# Substitutions in a minibinder against an SRPBCC domain protein

The target is an SRPBCC domain-containing protein from Sphingobacteriaceae.

Target sequence: MKDTLEARVKVKGSKEKVWELWTKVEYVKIWNVPFQDWHCPKVINDVRTGGTFDFRMEKKDGSEGFNYKGSYTLVIPYARIELLQEDGRKSTVHFTEQDGNTTIVEQFEAEEKTELGLQQEFCQSVLNRFKAFAEGNLKG

Starting binder: SEDAGLSPEEAIERARRLIASGKSDDLARALRILLRRFRSGSFTSEQSRALARELGAKMAPYMFDPLLEKARRNQ

Predicted complex (target, then binder):
Amino acid sequence: MKDTLEARVKVKGSKEKVWELWTKVEYVKIWNVPFQDWHCPKVINDVRTGGTFDFRMEKKDGSEGFNYKGSYTLVIPYARIELLQEDGRKSTVHFTEQDGNTTIVEQFEAEEKTELGLQQEFCQSVLNRFKAFAEGNLKG
Amino acid sequence: SEDAGLSPEEAIERARRLIASGKSDDLARALRILLRRFRSGSFTSEQSRALARELGAKMAPYMFDPLLEKARRNQ
Repeated sequence: MKDTLEARVKVKGSKEKVWELWTKVEYVKIWNVPFQDWHCPKVINDVRTGGTFDFRMEKKDGSEGFNYKGSYTLVIPYARIELLQEDGRKSTVHFTEQDGNTTIVEQFEAEEKTELGLQQEFCQSVLNRFKAFAEGNLKG
Repeated sequence: SEDAGLSPEEAIERARRLIASGKSDDLARALRILLRRFRSGSFTSEQSRALARELGAKMAPYMFDPLLEKARRNQ
């Protein structure tokens, strides 16, 4: 049984707007960046129940590449995304709006080779970057 | 190892310079320092979590596995 970790962030904005920024490929490429010397030459992100995703990332000099692939096992628009990565790890993302803010809670199965606390910090850092992007504070 | 002989403070500064570059090879080097020093007790939990936070700000979460593999290969 894999350990489950959680990260959360509160973002100013409606859940509909936050959902758009979270899911549309042109926005994902801004806040969910590969390394400085890499790029994403191909992105498929079909955010619906039964849809698939495939992000191809490559080092700009062509020497290395990686595909991040999986499927969406449940999508409730503006509220919930469940996904299964190609390696069998599961993630769930919840969107809850209150008082003009949307709280995102991401729950994800941990990778086995790295300490849980460090993995939690990695995921929390990505949520913080999304918040900065969504609120107009991301530089990049 | 590239951090051999460095104090914990010097190793943190080395890791931070590597993280600041944002390049995958440098991030892998920083991750290697972080994991080695955390596991050995050289870094406190707070120091290690701060570096992890800085490192995570430079990459997508799905790039962690490729970065970890690169860190292992580049010893």

All structures are modeled, and every statement about binding is a prediction from those models, not a measurement.

## 1. L27V, A52F, L68A

In the parent binder, Leu27 (helix 2) touches target Phe35, Ala52 (helix 3) meets target Leu118, Glu121 and Phe122, and Leu68 (helix 4) grazes a target loop. The mutant is far less likely to bind, by the model, and is dropped. It cannot be placed reliably on the target, so the cause is unresolved.

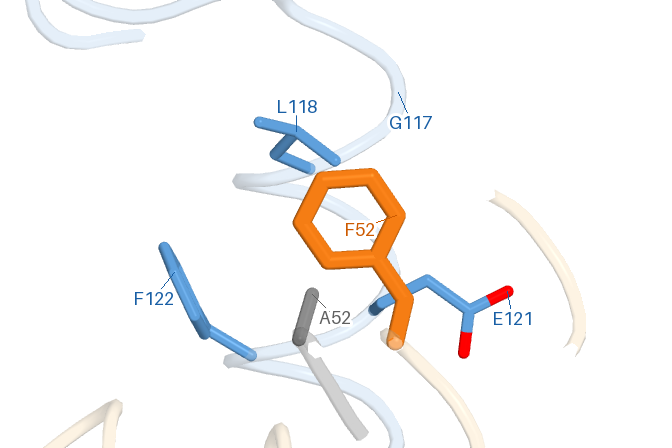
A52F overlaid on the parent's pose, with the old side chain gray, the new one orange, and target Leu118, Glu121 and Phe122 blue. Here and below, any dashes link polar atoms that lie close in one sampled model; some don't hold up in repeat predictions, and the text doesn't count them.

## 2. K23Y, K58Q, P66R

Binder loop residue Lys23 touches target Asp37, Lys58 (helix 3) barely reaches the target, and Pro66 (helix 4) rests on target Phe66. Predicted affinity hardly changes, and the parent stays. Tyr23 adds target Gln36, while Arg66 adds target Trp38 and a salt bridge to Glu64, without evident net benefit.

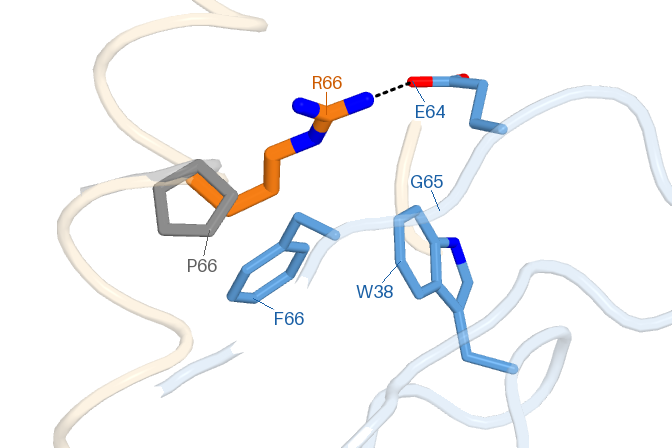
P66R beside target Trp38, Glu64 and Phe66.

## 3. F38R

Binder Phe38, in helix 2, lies against target Glu115. Arginine is expected to reduce affinity and is not kept. It forms a salt bridge with Glu115, but binder Arg39 loses its own bridge there and its hydrogen bond to the target Lys113 backbone. The two arginines probably compete for one carboxylate.

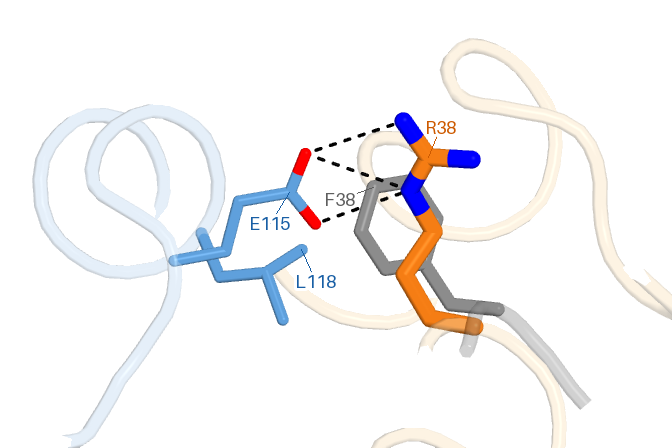
F38R beside target Glu115 and Leu118.

## 4. F38R, A57E, R73K

Binder Phe38 touches target Glu115, the Ala57 backbone (helix 3) hydrogen-bonds to target Arg129, and Arg73 (helix 4) pairs with target Glu64. By the model, this mutant is less likely to bind, so the parent stands. Glu57 keeps the backbone bond, Lys73 loses the salt bridge, and Arg39 again loses contacts as Arg38 engages Glu115. Either loss may contribute.

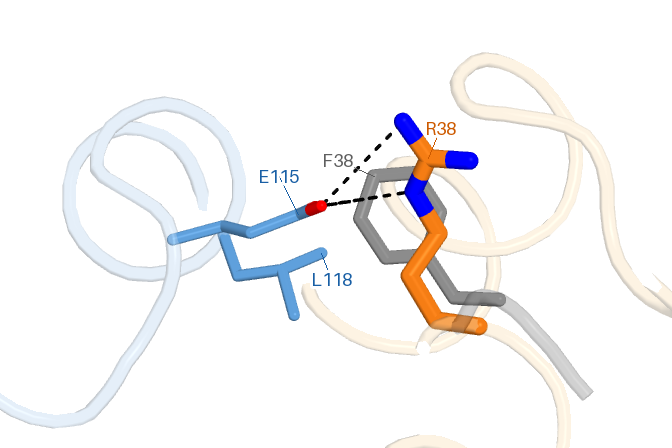
F38R in the triple mutant, with target Glu115 and Leu118.

## 5. Y62I

Binder Tyr62, in helix 4, packs against target Asn32, Phe55, Met57 and Tyr68 and hydrogen-bonds to the Asn32 backbone. Expected affinity falls, and the mutant is set aside. Isoleucine keeps the hydrophobic partners but loses Asn32, plausibly a cost of removing the ring and hydroxyl in this parent.

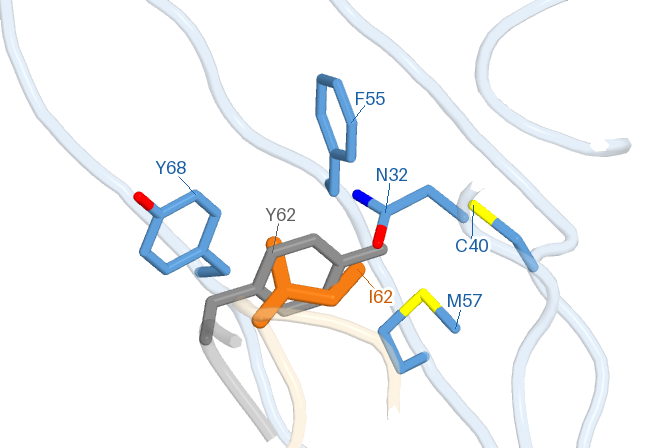
Y62I among target Asn32, Phe55, Met57 and Tyr68.

## 6. F38Y

This substitution adds a hydroxyl to binder Phe38, which contacts target Glu115. Binding is predicted to be about as likely as before, and the parent remains. Tyr38 also reaches target Leu118 and, unlike arginine, spares the contacts of binder Arg39, which may explain the tolerance.

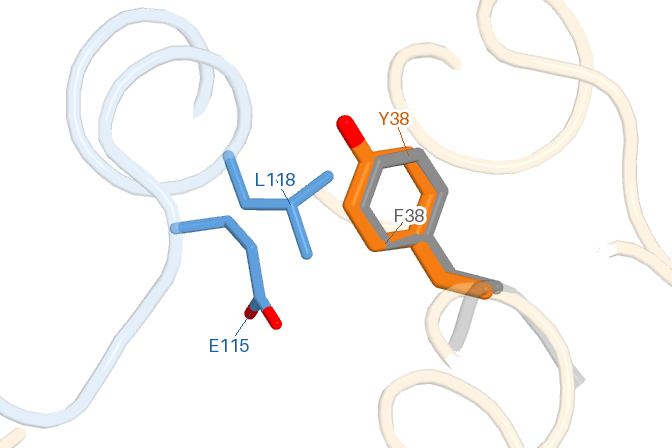
F38Y beside target Glu115 and Leu118.

## 7. A52R

Binder Ala52 faces Leu118, Glu121 and Phe122 on a target helix. The substitution is expected to reduce affinity sharply and is rejected. No dependable complex emerges. A long, charged side chain may fit this largely hydrophobic patch poorly, despite the nearby glutamate.

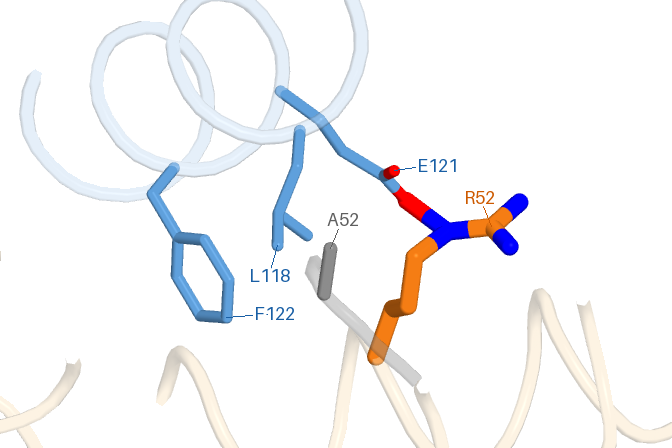
A52R with target Leu118, Glu121 and Phe122.

## 8. S24Y, R49T, K58M

Binder Ser24 (helix 2) hydrogen-bonds to target Asp37 and Trp38, Arg49 (helix 3) pairs with target Glu121, and Lys58 is peripheral. The model makes this mutant much less likely to bind, leaving the parent in place. Tyr24 retains packing but loses the side-chain hydrogen bonds, Thr49 cannot form the salt bridge, and Met58 stays peripheral. The polar losses are plausible causes, though neither is isolated.

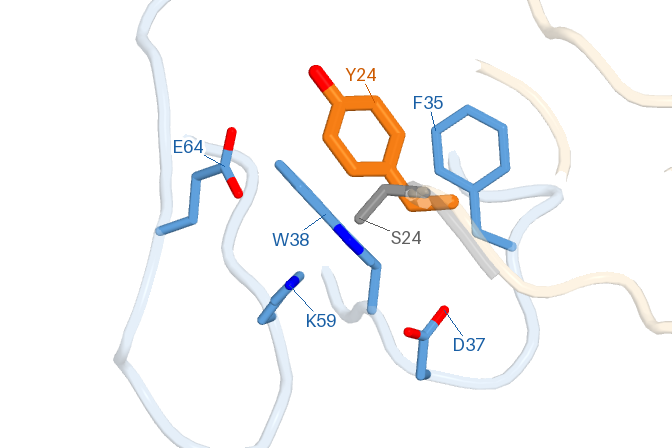
S24Y near target Phe35, Asp37 and Trp38.

## 9. A60I

Ala60, in a binder loop, touches target Asn32 and shares a backbone hydrogen bond with target Val33. Isoleucine lowers expected affinity and is not retained. It gains target Pro34 but loses that bond, suggesting that its branched bulk pushes the backbones apart.

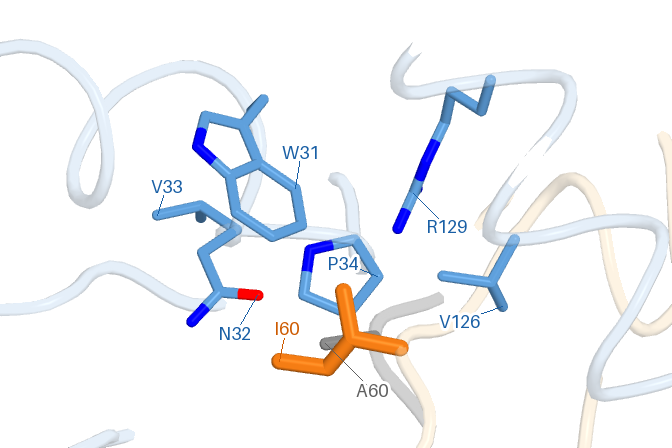
A60I near target Asn32, Val33 and Pro34.

## 10. K23L

Binder Lys23 rests against target Asp37 without a salt bridge. Predicted affinity is essentially unchanged, so the parent is kept. Leucine makes the same contact, implying that the charge contributes little.

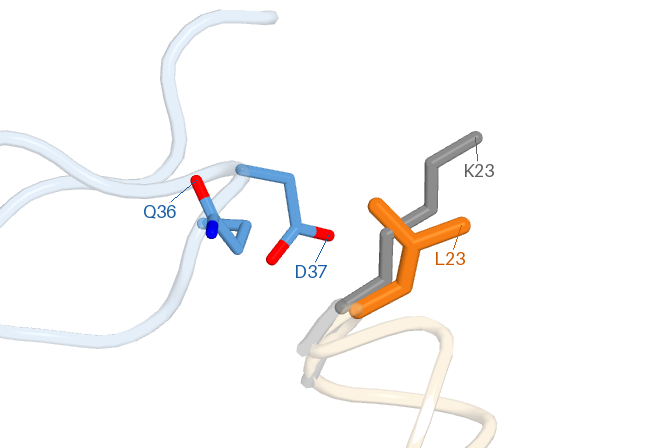
K23L beside target Gln36 and Asp37.

## 11. L27M, R53K, P66E

Binder Leu27 touches target Phe35, Arg53 (helix 3) forms a salt bridge with target Glu121, and Pro66 meets target Phe66. A large reduction in affinity is expected, and the mutant is discarded. Met27 keeps its contact, but Lys53 loses the bridge and Glu66 sits near target Glu64. Lost attraction and added repulsion may both matter.

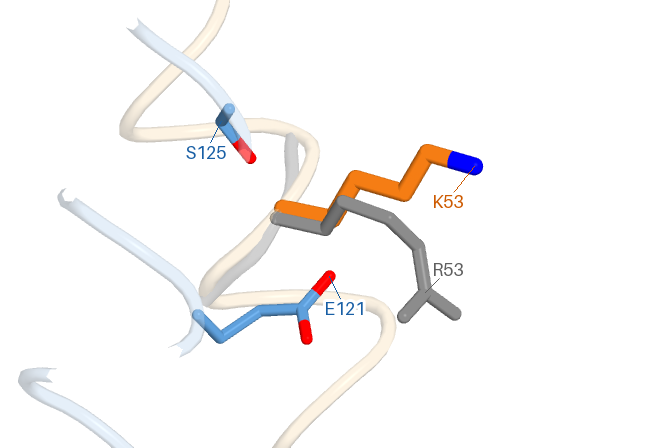
R53K beside target Glu121 and Ser125.

## 12. S24Y, R39K, M63L

Binder Ser24 bonds to target Asp37 and Trp38, Arg39 (helix 2) to target Lys113 and Glu115, and Met63 (helix 4) nestles among target Pro34, Phe35, Trp38 and Met57. Binding becomes far less likely, by the model, and the parent stays. Without a trustworthy placement, contacts cannot explain the result, although S24Y also appears in unfavorable mutant 8.

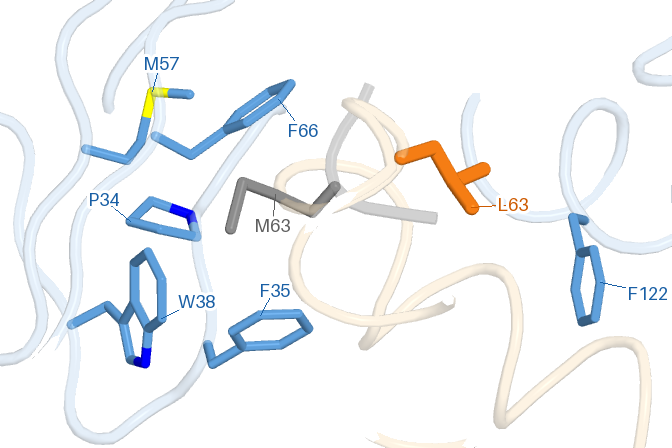
M63L overlaid on the parent's pose, with target Pro34, Phe35, Trp38 and Met57.

## 13. L27W, A52F, Y62I

Binder Leu27 contacts target Phe35, Ala52 faces the target helix at Leu118, and Tyr62 meets target Asn32, Phe55, Met57 and Tyr68. Together the substitutions are expected to enhance affinity, and this mutant becomes the parent.

Trp27 has no stable contact, Phe52 lies against target Thr114 and Leu118, and Ile62 trades target Asn32 for Phe66. Binder Phe38 and Met63 also gain hydrophobic contacts. Because Y62I alone is unfavorable and A52F appears in unfavorable mutant 1, the gain probably depends on the combination, and no single substitution can be credited.

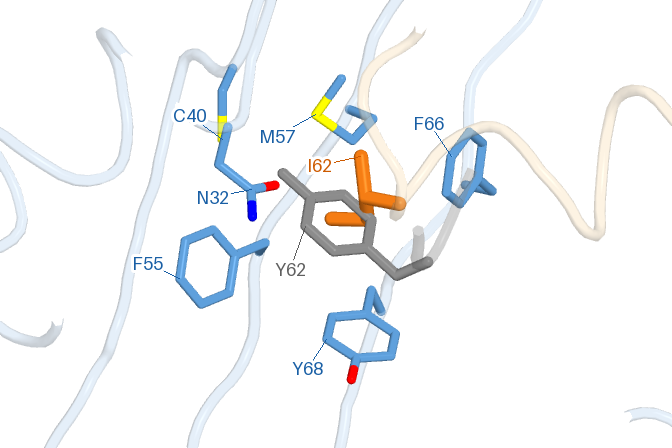
Y62I in the triple mutant, among target Phe55, Met57, Phe66 and Tyr68.

## 14. R49H, G56S, L68S

In the new parent, Arg49 pairs with target Glu121, the Gly56 backbone (helix 3) bonds to target Arg129, and Leu68 touches target Glu111. The mutant is much less likely to bind, by the model, and is dropped. All three interactions fade or vanish, and any could contribute. As in mutant 8, the Arg49 salt bridge is among the losses.

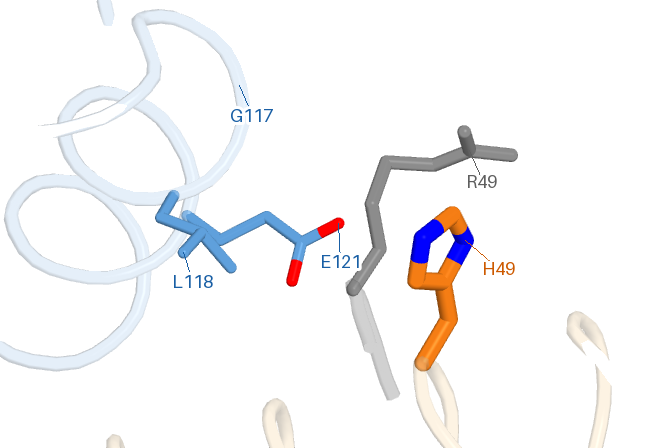
R49H near target Gly117, Leu118 and Glu121.

## 15. D25W

Binder Asp25, in helix 2, forms a salt bridge with target Lys59 while lying near target Glu64. Expected affinity drops steeply, so aspartate stays. Trp25 finds no lasting partner and the binder sits differently, suggesting that the lost charge or added bulk upsets the original arrangement.

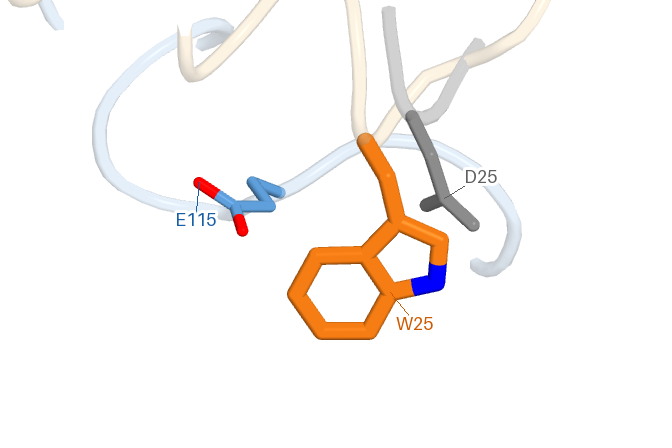
D25W with target Glu115, the parent overlaid on the mutant's pose.

## 16. F52I

Binder Phe52 contacts target Thr114 and Leu118. With isoleucine, the design is more likely to bind, by the model, and it becomes the parent. Ile52 keeps Leu118 and recovers target Glu121 and Phe122, which alanine also touches. A medium-sized aliphatic side chain probably fits this helix face better than a bulky ring.

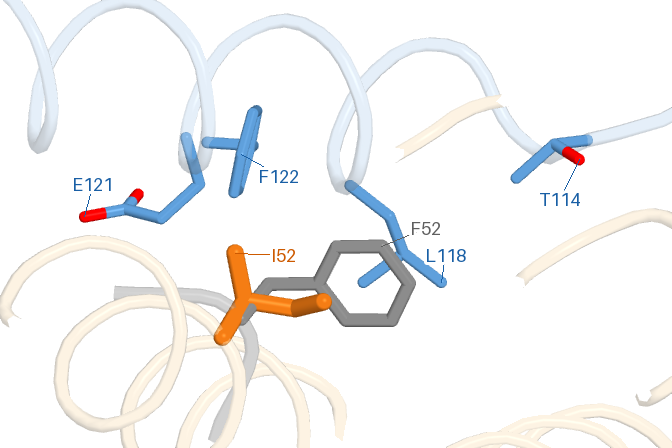
F52I among target Thr114, Leu118, Glu121 and Phe122.

## 17. K23R, F38Y, F64Y

Binder Lys23 grazes target Asp37, Phe38 touches target Glu115, and Phe64 (helix 4) packs against target Gln119 and Phe122. The combination is expected to reduce affinity greatly and is not adopted. Arg23 stays marginal and Tyr38 keeps its contact, but Tyr64 loses Gln119, the binder shifts, and its Arg49 leaves target Glu121. Earlier tolerance at positions 23 and 38 points tentatively to the hydroxyl at 64.

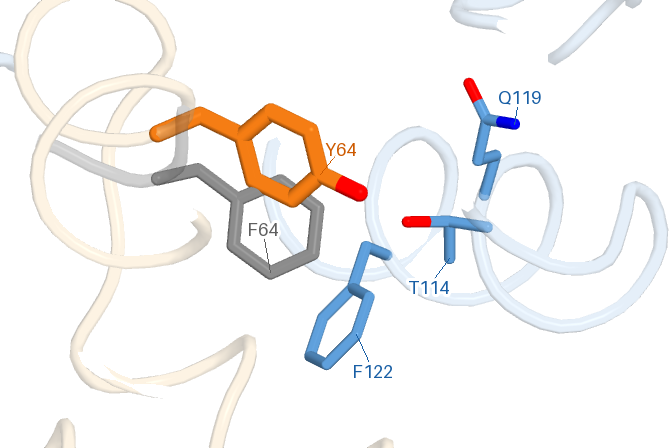
F64Y near target Thr114, Gln119 and Phe122.

## Final design and target preferences

The best design is mutant 16, which carries L27W, A52I and Y62I relative to the start. By the model, it is far more likely to bind than the starting binder, and its interface is predicted with confidence.

Final binder: SEDAGLSPEEAIERARRLIASGKSDDWARALRILLRRFRSGSFTSEQSRALIRELGAKMAPIMFDPLLEKARRNQ

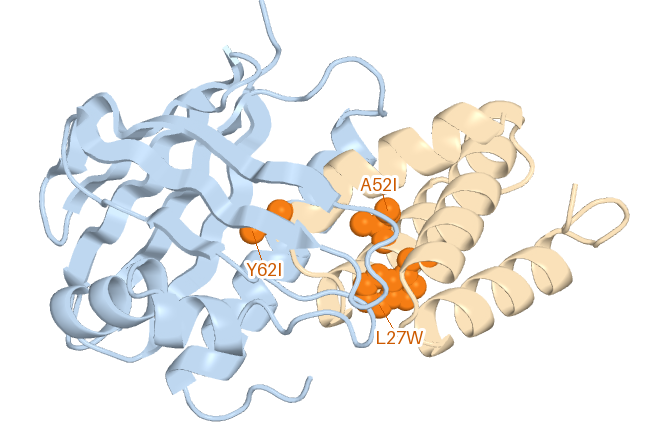
The final complex, with the target pale blue, the binder pale orange and the substituted side chains as orange spheres.

The predictions favor a hydrophobic center of well-fitted side chains. Binder Ile52 and Phe64 cover the target helix around Leu118 and Phe122, while binder Ile62 and Met63 together cover target Phe35, Trp38, Phe55, Met57, Phe66 and Tyr68. Binder Trp27 reaches target Phe35 in the final model. Isoleucine outperforms phenylalanine at position 52 in a direct comparison, whereas Trp27 and Ile62 are supported only in combination.

Around this center, the predictions favor keeping the binder's polar partners: small, hydrogen-bonding Ser24 for target Asp37 and Trp38, acidic Asp25 for target Lys59, Arg39 for target Glu115, and Arg49 and Arg53 for target Glu121. Of these, only Asp25 is tested alone. Binder position 23 tolerates leucine, and position 38 accepts either phenylalanine or tyrosine in the starting design.

The models disfavor arginine at binder positions 38 and 52, tryptophan at 25 and isoleucine at 60. Less certainly, they disfavor tyrosine at 24 or 64 and an acid at 66, beside target Glu64.